Sequence edits in a minibinder directed at a Prevotellaceae four helix bundle protein

The target was a four helix bundle protein from Prevotellaceae, possibly represented here by a single domain.

Target sequence: MNDFYYKKLDAYKIAKEFTIYVYSLIRKFPPFEQYALCDQLRRATVSVPSNIAEGMGRMAIKERVHFLEISYASMTEALCQLDISESLGYITLEELQNAEEISDRLGRVMSGLRKSLNDKLNINQG

Starting minibinder sequence: MSESSQELLALYRRLIVRLQATDDPRDIEEVYAMRRLALSGMMSSSRARRLRIIAEIKAFLRR

A model of the two together, with the target as the first chain:
């Protein structure tokens, strides 16, 4: 019963790790980015764990898959913005690679979860 | 990085210079809008969209 509400999914834990790390980078961005790159990056980054959590609250398997896919897209958007940030000199290549390493772990876990949910859909549609 | 994406990055840097050179609130607002447009172009996979954005930002910078 309570695995959904009392357990933290690995995907959610890693998404939080990603979010905390990216926010630590944003703190160092120049003030003139506050309402441009920082604003966009914060929104994309927070959407990653938020959409995983939203999916956890859904009963329908299709809805769970949908929110997981939104989360994955948000992660990709954040990585693109971090790549731009490195090109602008706001983060180092090592900092970008650290974010990419976390996202690689998250992507693998999200892909596994998505597959598990889709397998349940196939059984139920039989 | 594509040539059009590199040009957008260069324009983004020029927009930062414009932002730092002005105290006019209306100019500041327009510069922020152009910076957001440049970011959207750099994230776009469409070369045609990137070229249209480049032209728009260049026209703005000439003013």
């Amino acid at each position: 019963m309570n695995d959904f509400y009392y357990k933290k999914l690995d995907a959610y834990k890693i998404a939080k790790e990603f979010t905390i790390y990216v926010y630590s980078l944003i703190r160092k961005f120049p003030p003139f980015e506050q309402y441009a790159l920082c604003d966009q990056l914060r929104r994309a980054t927070v959407s990653v764990p938020s959409n995983i959590a939203e999916g956890m609250g859904r009963m329908a398997i299709k809805e769970r898959v949908h929110f997981l896919e939104i989360s994955y897209a948000s992660m990709t958007e954040a990585l693109c913005q971090l790549d731009i940030s490195e090109s602008l000199g706001y983060i180092t290549l090592e900092e970008l690679q650290n974010a990419e390493e976390i996202s690689d772990r998250l992507g693998r876990v999200m892909s596994g979860l998505r597959k598990s949910l889709n397998d349940k859909l196939n059984i139920n549609q039989g | 990085m594509s040539e059009s994406s590199q040009e957008l990055l260069a324009l983004y840097r020029r927009l930062i210079v414009r932002l730092q050179a002005t105290d006019d609130p209306r100019d500041i607002e327009e510069v922020y809008a152009m910076r957001r447009l440049a970011l959207s172009g750099m994230m776009s996979s469409s070369r045609a969209r990137r070229l249209r954005i480049i032209a728009e930002i260049k026209a703005f910078l000439r003013r």

All structures and outcomes below were computed, and no binding was measured.

1. The first step, L19W, replaced a leucine in the binder's first helix that only grazed target Phe32. Introducing it decreased the predicted affinity for the target. The complex could no longer be placed with confidence, perhaps because the indole was too bulky for the space beside Phe32.

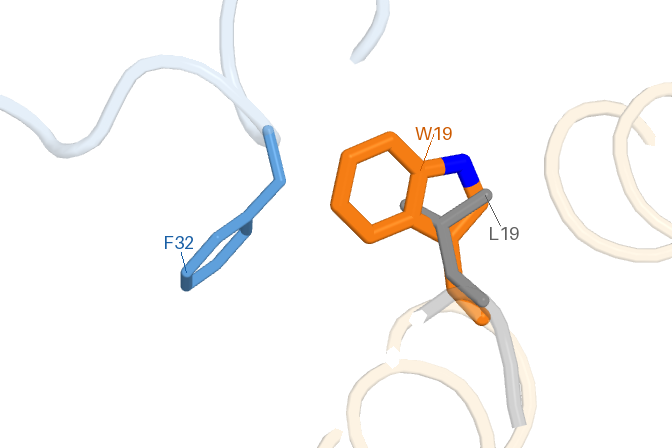
L19W near target Phe32, with the old side chain in gray, the new one in orange and target residues in blue. These views use one predicted model apiece and draw its polar contacts as dashes; the text goes by what most predictions agree on, which may be fewer bonds.

2. L39N changed a leucine in the binder's second helix that rested against target Ala36, Leu37 and Gln40. The predicted result was a severe impairment. No reliable binding arrangement emerged, suggesting that a small polar amide could not replace leucine on this largely nonpolar patch.

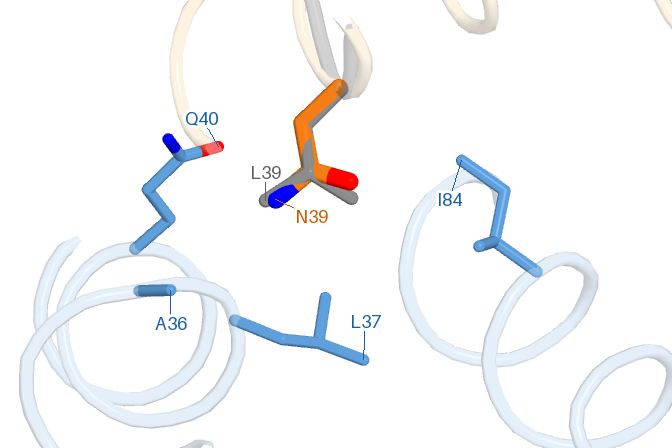
L39N, laid onto the earlier design's pose, with target Ala36, Leu37, Gln40 and Ile84.

3. R36F replaced a second-helix arginine that lay in marginal contact with target Tyr35 and Gln40. It left the binder's modelled hold looser than that of the working design. The docking became uncertain; a rigid ring may have suited this edge of the interface less well than a flexible, charged chain.

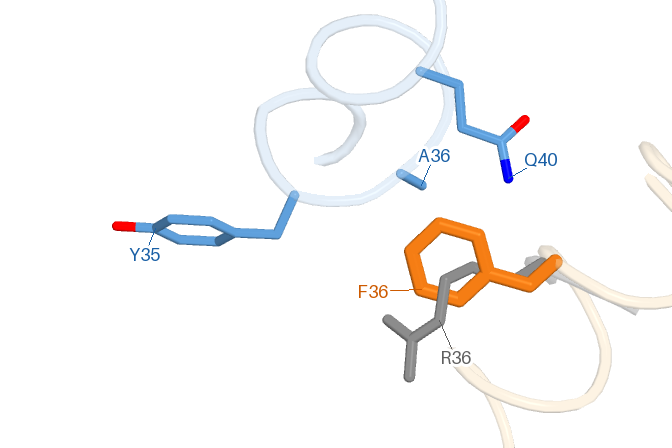
R36F beside target Tyr35, Ala36 and Gln40.

4. R35S removed a second-helix arginine that lay against target Phe32, hydrogen-bonded to its backbone and formed a salt bridge with target Glu33. The model suggested little effect on recognition, and the edit was not kept. The serine just brushed target Ala36. Binder Leu19 settled against target Phe32, while binder Tyr32 lost its packing on target Ala36. The arginine's polar bonds apparently brought little net benefit.

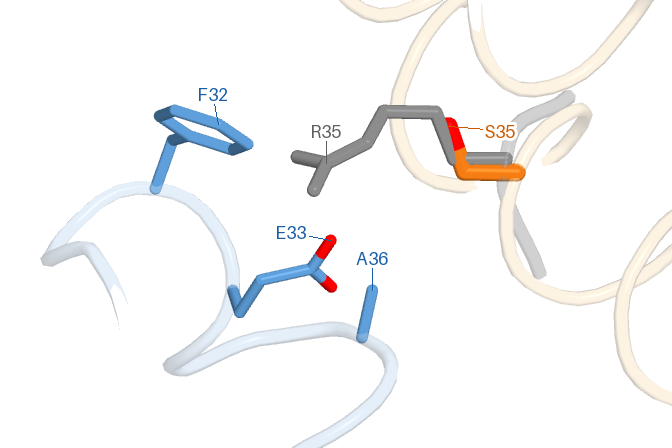
R35S with target Phe32, Glu33 and Ala36.

5. R14Q altered a first-helix arginine that had no persistent contact with the target. Introducing it left the predicted affinity essentially unchanged, and the working design stood. The glutamine also stayed clear of the target, as expected for a position outside the interface.

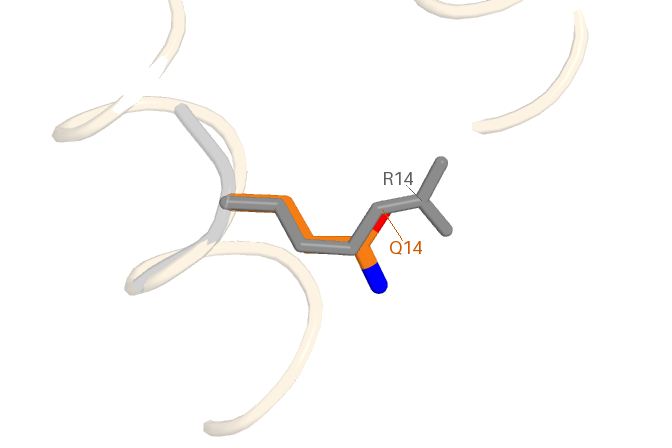
R14Q, with no target residue close enough to be drawn.

6. R13T replaced the neighbouring binder arginine, which hydrogen-bonded to the backbone of target Ser87. In the prediction this was a major impairment. The binder had no well-defined placement afterwards. Threonine was probably too short to reach that backbone, and its branched side chain is also less favourable in a helix.

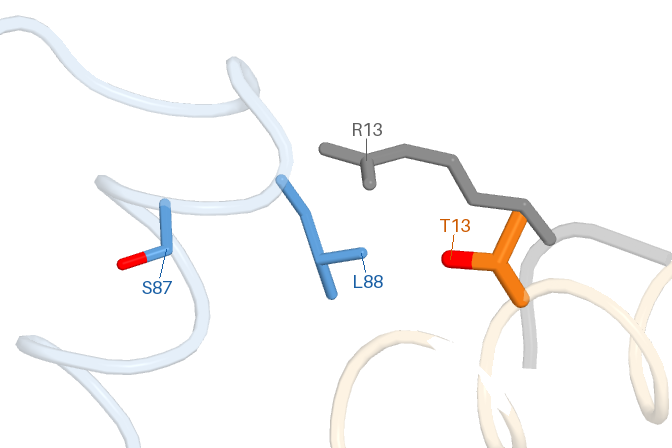
R13T near target Ser87 and Leu88.

7. Q20N shortened a first-helix glutamine that lightly touched target Phe32. The computed hold on the target became looser. Asparagine made no lasting contact, so the lost touch may have mattered, although so faint an interaction was an incomplete explanation.

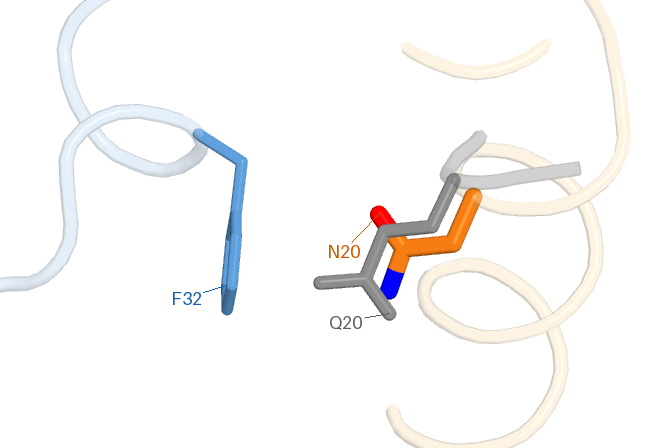
Q20N and target Phe32.

8. M43Q exchanged a second-helix methionine that packed against target Cys80 and Gln81. The model suggested that it enhanced recognition, and the variant became the working design. Glutamine preserved both packing contacts and added hydrogen bonds to target Gln40 and Gln81. Being similar to methionine in length, it presumably filled the same space while giving the nearby target amides a polar partner.

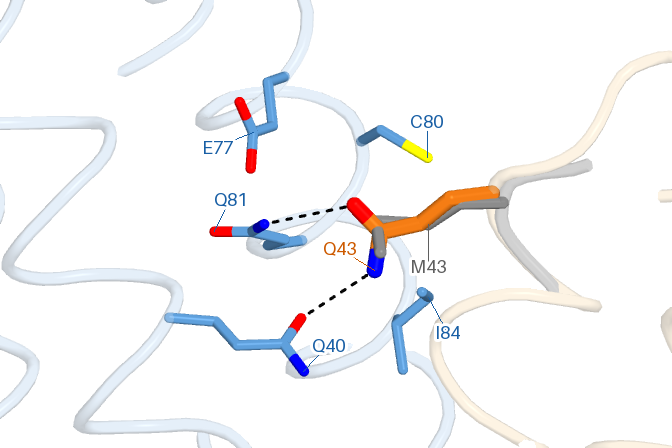
M43Q among target Gln40, Glu77, Cys80, Gln81 and Ile84.

9. Q20R, made with M43Q now in place, returned to the binder glutamine at the fringe of target Phe32. Introducing it sharply decreased the predicted affinity. Like asparagine, arginine failed to maintain any target contact. Both results pointed to a preference for glutamine, but the contacts did not account for the size of this loss.

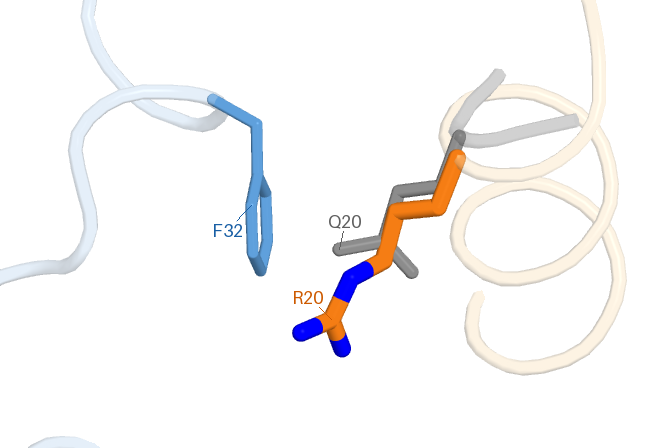
Q20R and target Phe32.

10. Y12F removed the hydroxyl from a first-helix tyrosine that hydrogen-bonded to target Glu33 and packed against both Glu33 and Leu88. The computed outcome was a severe impairment. No dependable complex was obtained. Since the ring was retained, the result implicated the hydroxyl and its bond to the glutamate.

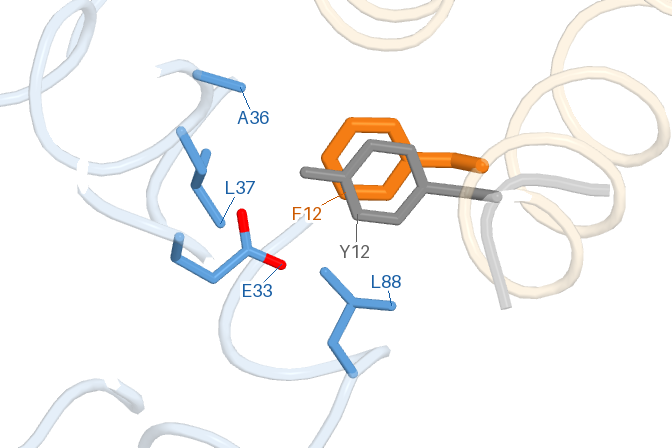
Y12F with target Glu33, Ala36, Leu37 and Leu88.

11. Y12W put a larger aromatic group in place of the same tyrosine, between target Glu33 and Leu88. It left the predicted hold far looser than in the working design. The binder's position became uncertain. Tryptophan can donate a hydrogen bond, but its broader ring probably could not present the donor where the hydroxyl had been.

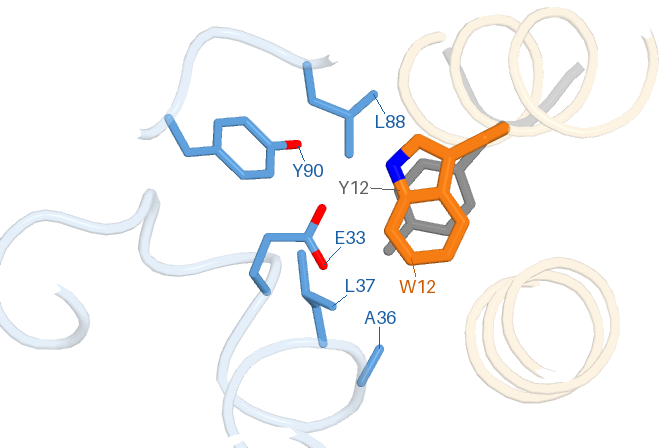
Y12W with target Glu33, Ala36, Leu37, Leu88 and Tyr90.

12. Y12K substituted a flexible cation for the tyrosine bonded to target Glu33. The model suggested that this greatly hindered recognition. It gave no trustworthy docking. Although lysine could in principle pair with the glutamate, it lacked the flat ring that had rested on target Leu88, and charge alone appeared insufficient.

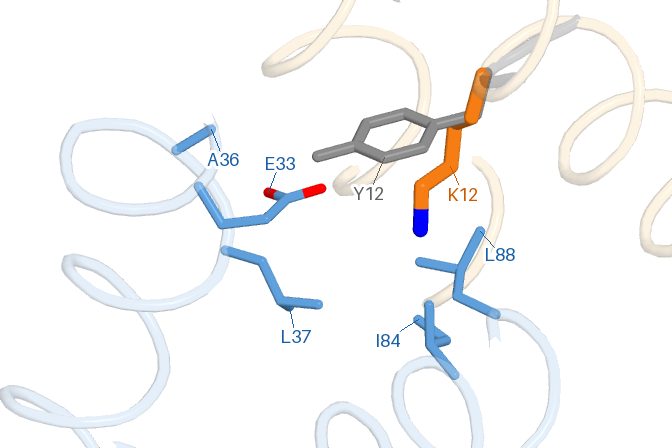
Y12K, superposed on the earlier design's pose, with target Glu33, Ala36, Leu37, Ile84 and Leu88.

13. Y12M placed a flexible nonpolar chain where the tyrosine had met target Glu33 and Leu88. Introducing it greatly decreased the predicted affinity. The binding geometry was again unresolved. Methionine might have covered the leucine, but, like phenylalanine, it offered no hydrogen-bond donor to the glutamate.

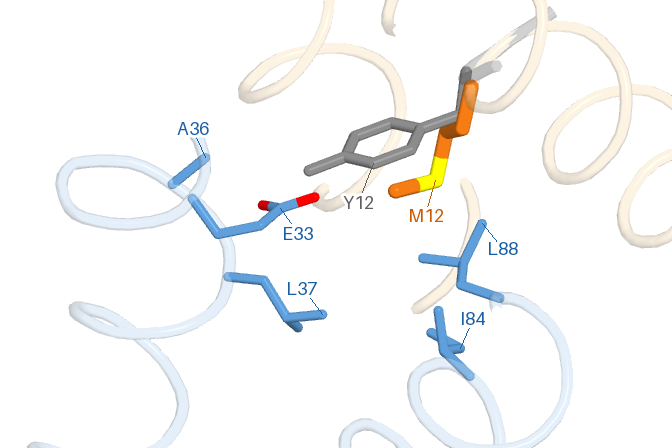
Y12M with target Glu33, Ala36, Leu37, Ile84 and Leu88.

14. R36F was tried again, now alongside M43Q, replacing the binder arginine that skimmed target Tyr35 and Gln40. The prediction was a large impairment. This time the phenylalanine packed on target Gln40, and binder Tyr32 switched its hydrogen bond from the backbone of target Phe32 to that of target Tyr35. The ring may have disturbed its neighbours' fit, and in neither background did it match arginine.

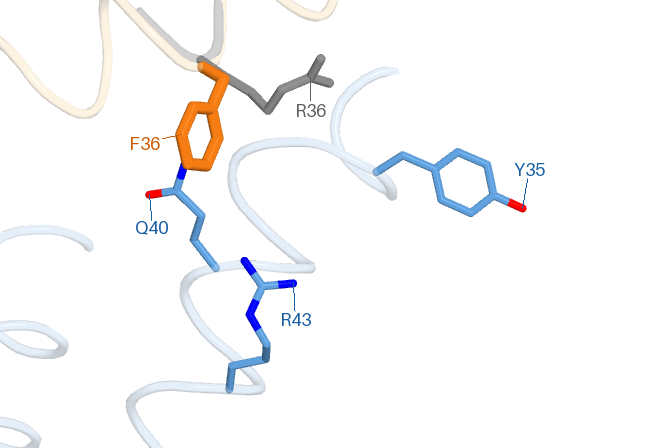
R36F beside target Tyr35, Gln40 and Arg43.

15. Y12H installed a smaller polar ring in place of the tyrosine that contacted target Glu33 and Leu88. The modelled hold became much looser. No convincing placement was found, possibly because histidine's donor fell short of the glutamate. Taken together, the substitutions here implied a need for both tyrosine's ring and its precisely placed hydroxyl.

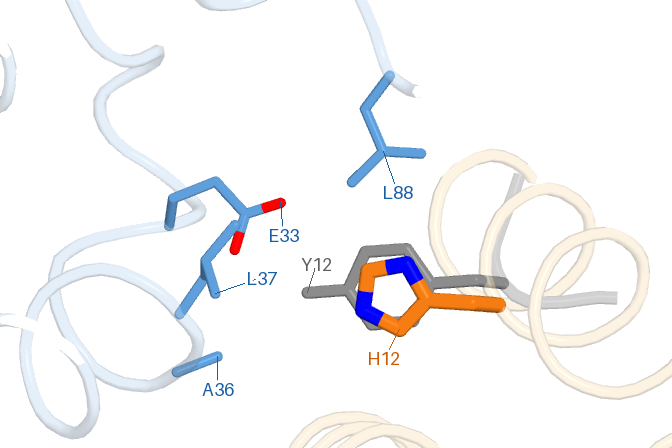
Y12H with target Glu33, Ala36, Leu37 and Leu88.

16. L39T replaced the binder leucine lying on target Ala36, Leu37 and Gln40. The model suggested that it strongly hindered recognition. As with asparagine, the complex could not be modelled reliably. Both replacements were smaller and more polar than leucine, and probably left this patch poorly covered.

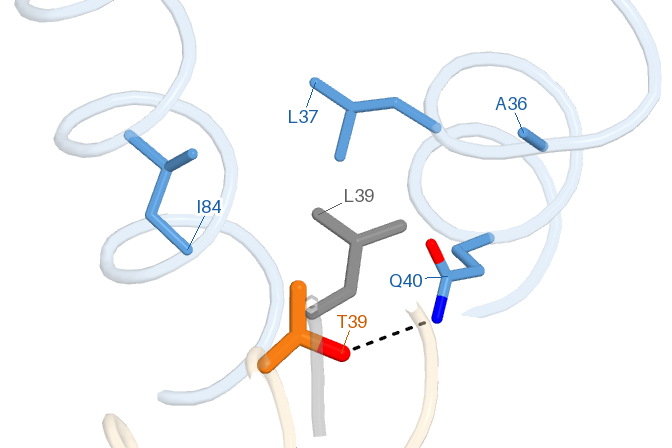
L39T with target Ala36, Leu37, Gln40 and Ile84.

17. I16K changed a first-helix isoleucine that packed against target Phe32. Introducing it substantially decreased the predicted affinity. The binder was left without a credible bound position. The likely cost was the exchange of a compact hydrophobic partner for a charged one beside the aromatic ring, which the nearby target Glu33 apparently did not offset.

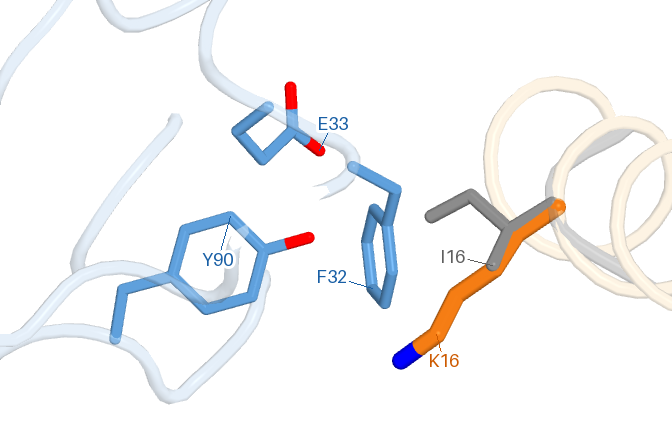
I16K, laid onto the earlier design's pose, with target Phe32, Glu33 and Tyr90.

18. R35M replaced the binder arginine that packed on target Phe32, bonded to its backbone and paired with target Glu33. The predicted result was a large improvement, and the edit joined M43Q in the working design. Methionine packed on target Ala36, binder Leu19 came to rest on target Phe32, and binder Arg36 gained a hydrogen bond to the backbone of target Tyr35. Serine had also allowed the Leu19 contact without an overall gain, so methionine's fuller nonpolar packing may have made the difference, although serine was tested without M43Q.

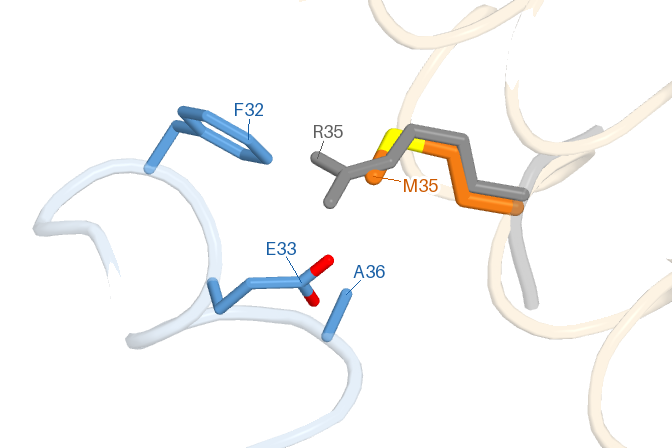
R35M with target Phe32, Glu33 and Ala36.

19. Q43N shortened the binder glutamine that hydrogen-bonded to target Gln40 and Gln81 and packed on Cys80 and Gln81. The computed hold stayed about as it was, and glutamine was retained. Asparagine kept only the packing on Gln81. The contacts did not explain this tolerance, which cautioned against crediting the earlier gain solely to hydrogen bonds; a polar amide may simply have suited the site better than methionine.

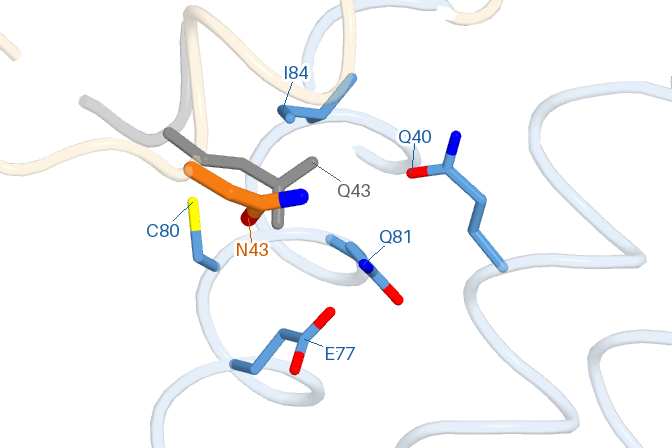
Q43N among target Gln40, Glu77, Cys80, Gln81 and Ile84.

The best design overall carried R35M+M43Q. Its predicted binding was much better than that of the starting design, and its interface was modelled with confidence.

Final minibinder sequence: MSESSQELLALYRRLIVRLQATDDPRDIEEVYAMMRLALSGMQSSSRARRLRIIAEIKAFLRR

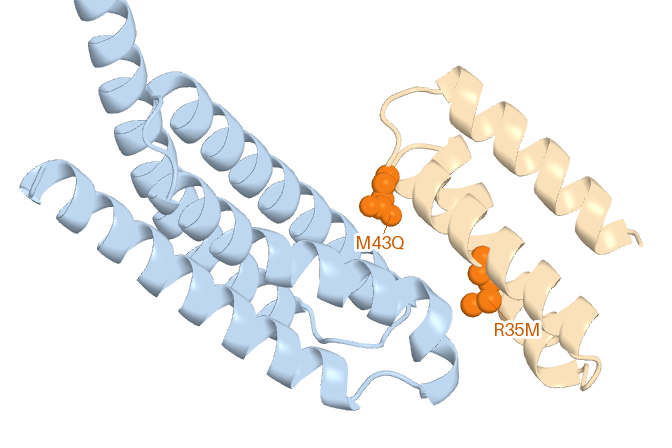
The whole final complex, with the target in pale blue, the binder in pale orange and the side chains that differ from the start as orange spheres.

Against this target, the predictions favoured a nonpolar centre with carefully placed polar groups around it. On the binder's first helix, they favoured tyrosine at position 12, bonding to target Glu33 while covering Leu88, and arginine at 13, reaching the backbone of target Ser87. Target Phe32 was best served by the aliphatic binder residues Ile16 and Leu19, with glutamine retained nearby at 20. Binder position 14, away from the interface, tolerated the loss of its charge.

On the second helix, the predictions favoured leucine at 39, covering target Ala36, Leu37, Gln40 and Ile84, and methionine at 35, packing on target Ala36 in preference to a salt bridge with Glu33. They also favoured arginine at 36, bonding to the backbone of target Tyr35, and an amide at 43, facing target Gln81. Binder Leu9 (against target Ser87 and Leu88), Tyr32 (against target Phe32, Tyr35 and Ala36) and Met42 (against target Ile84) completed the modelled interface but were never varied. The binder changes to avoid, on these predictions, were departures from tyrosine at 12, a short side chain at 13, a charge at 16, bulky aromatics at 19 or 36, asparagine or arginine at 20, and small polar residues at 39.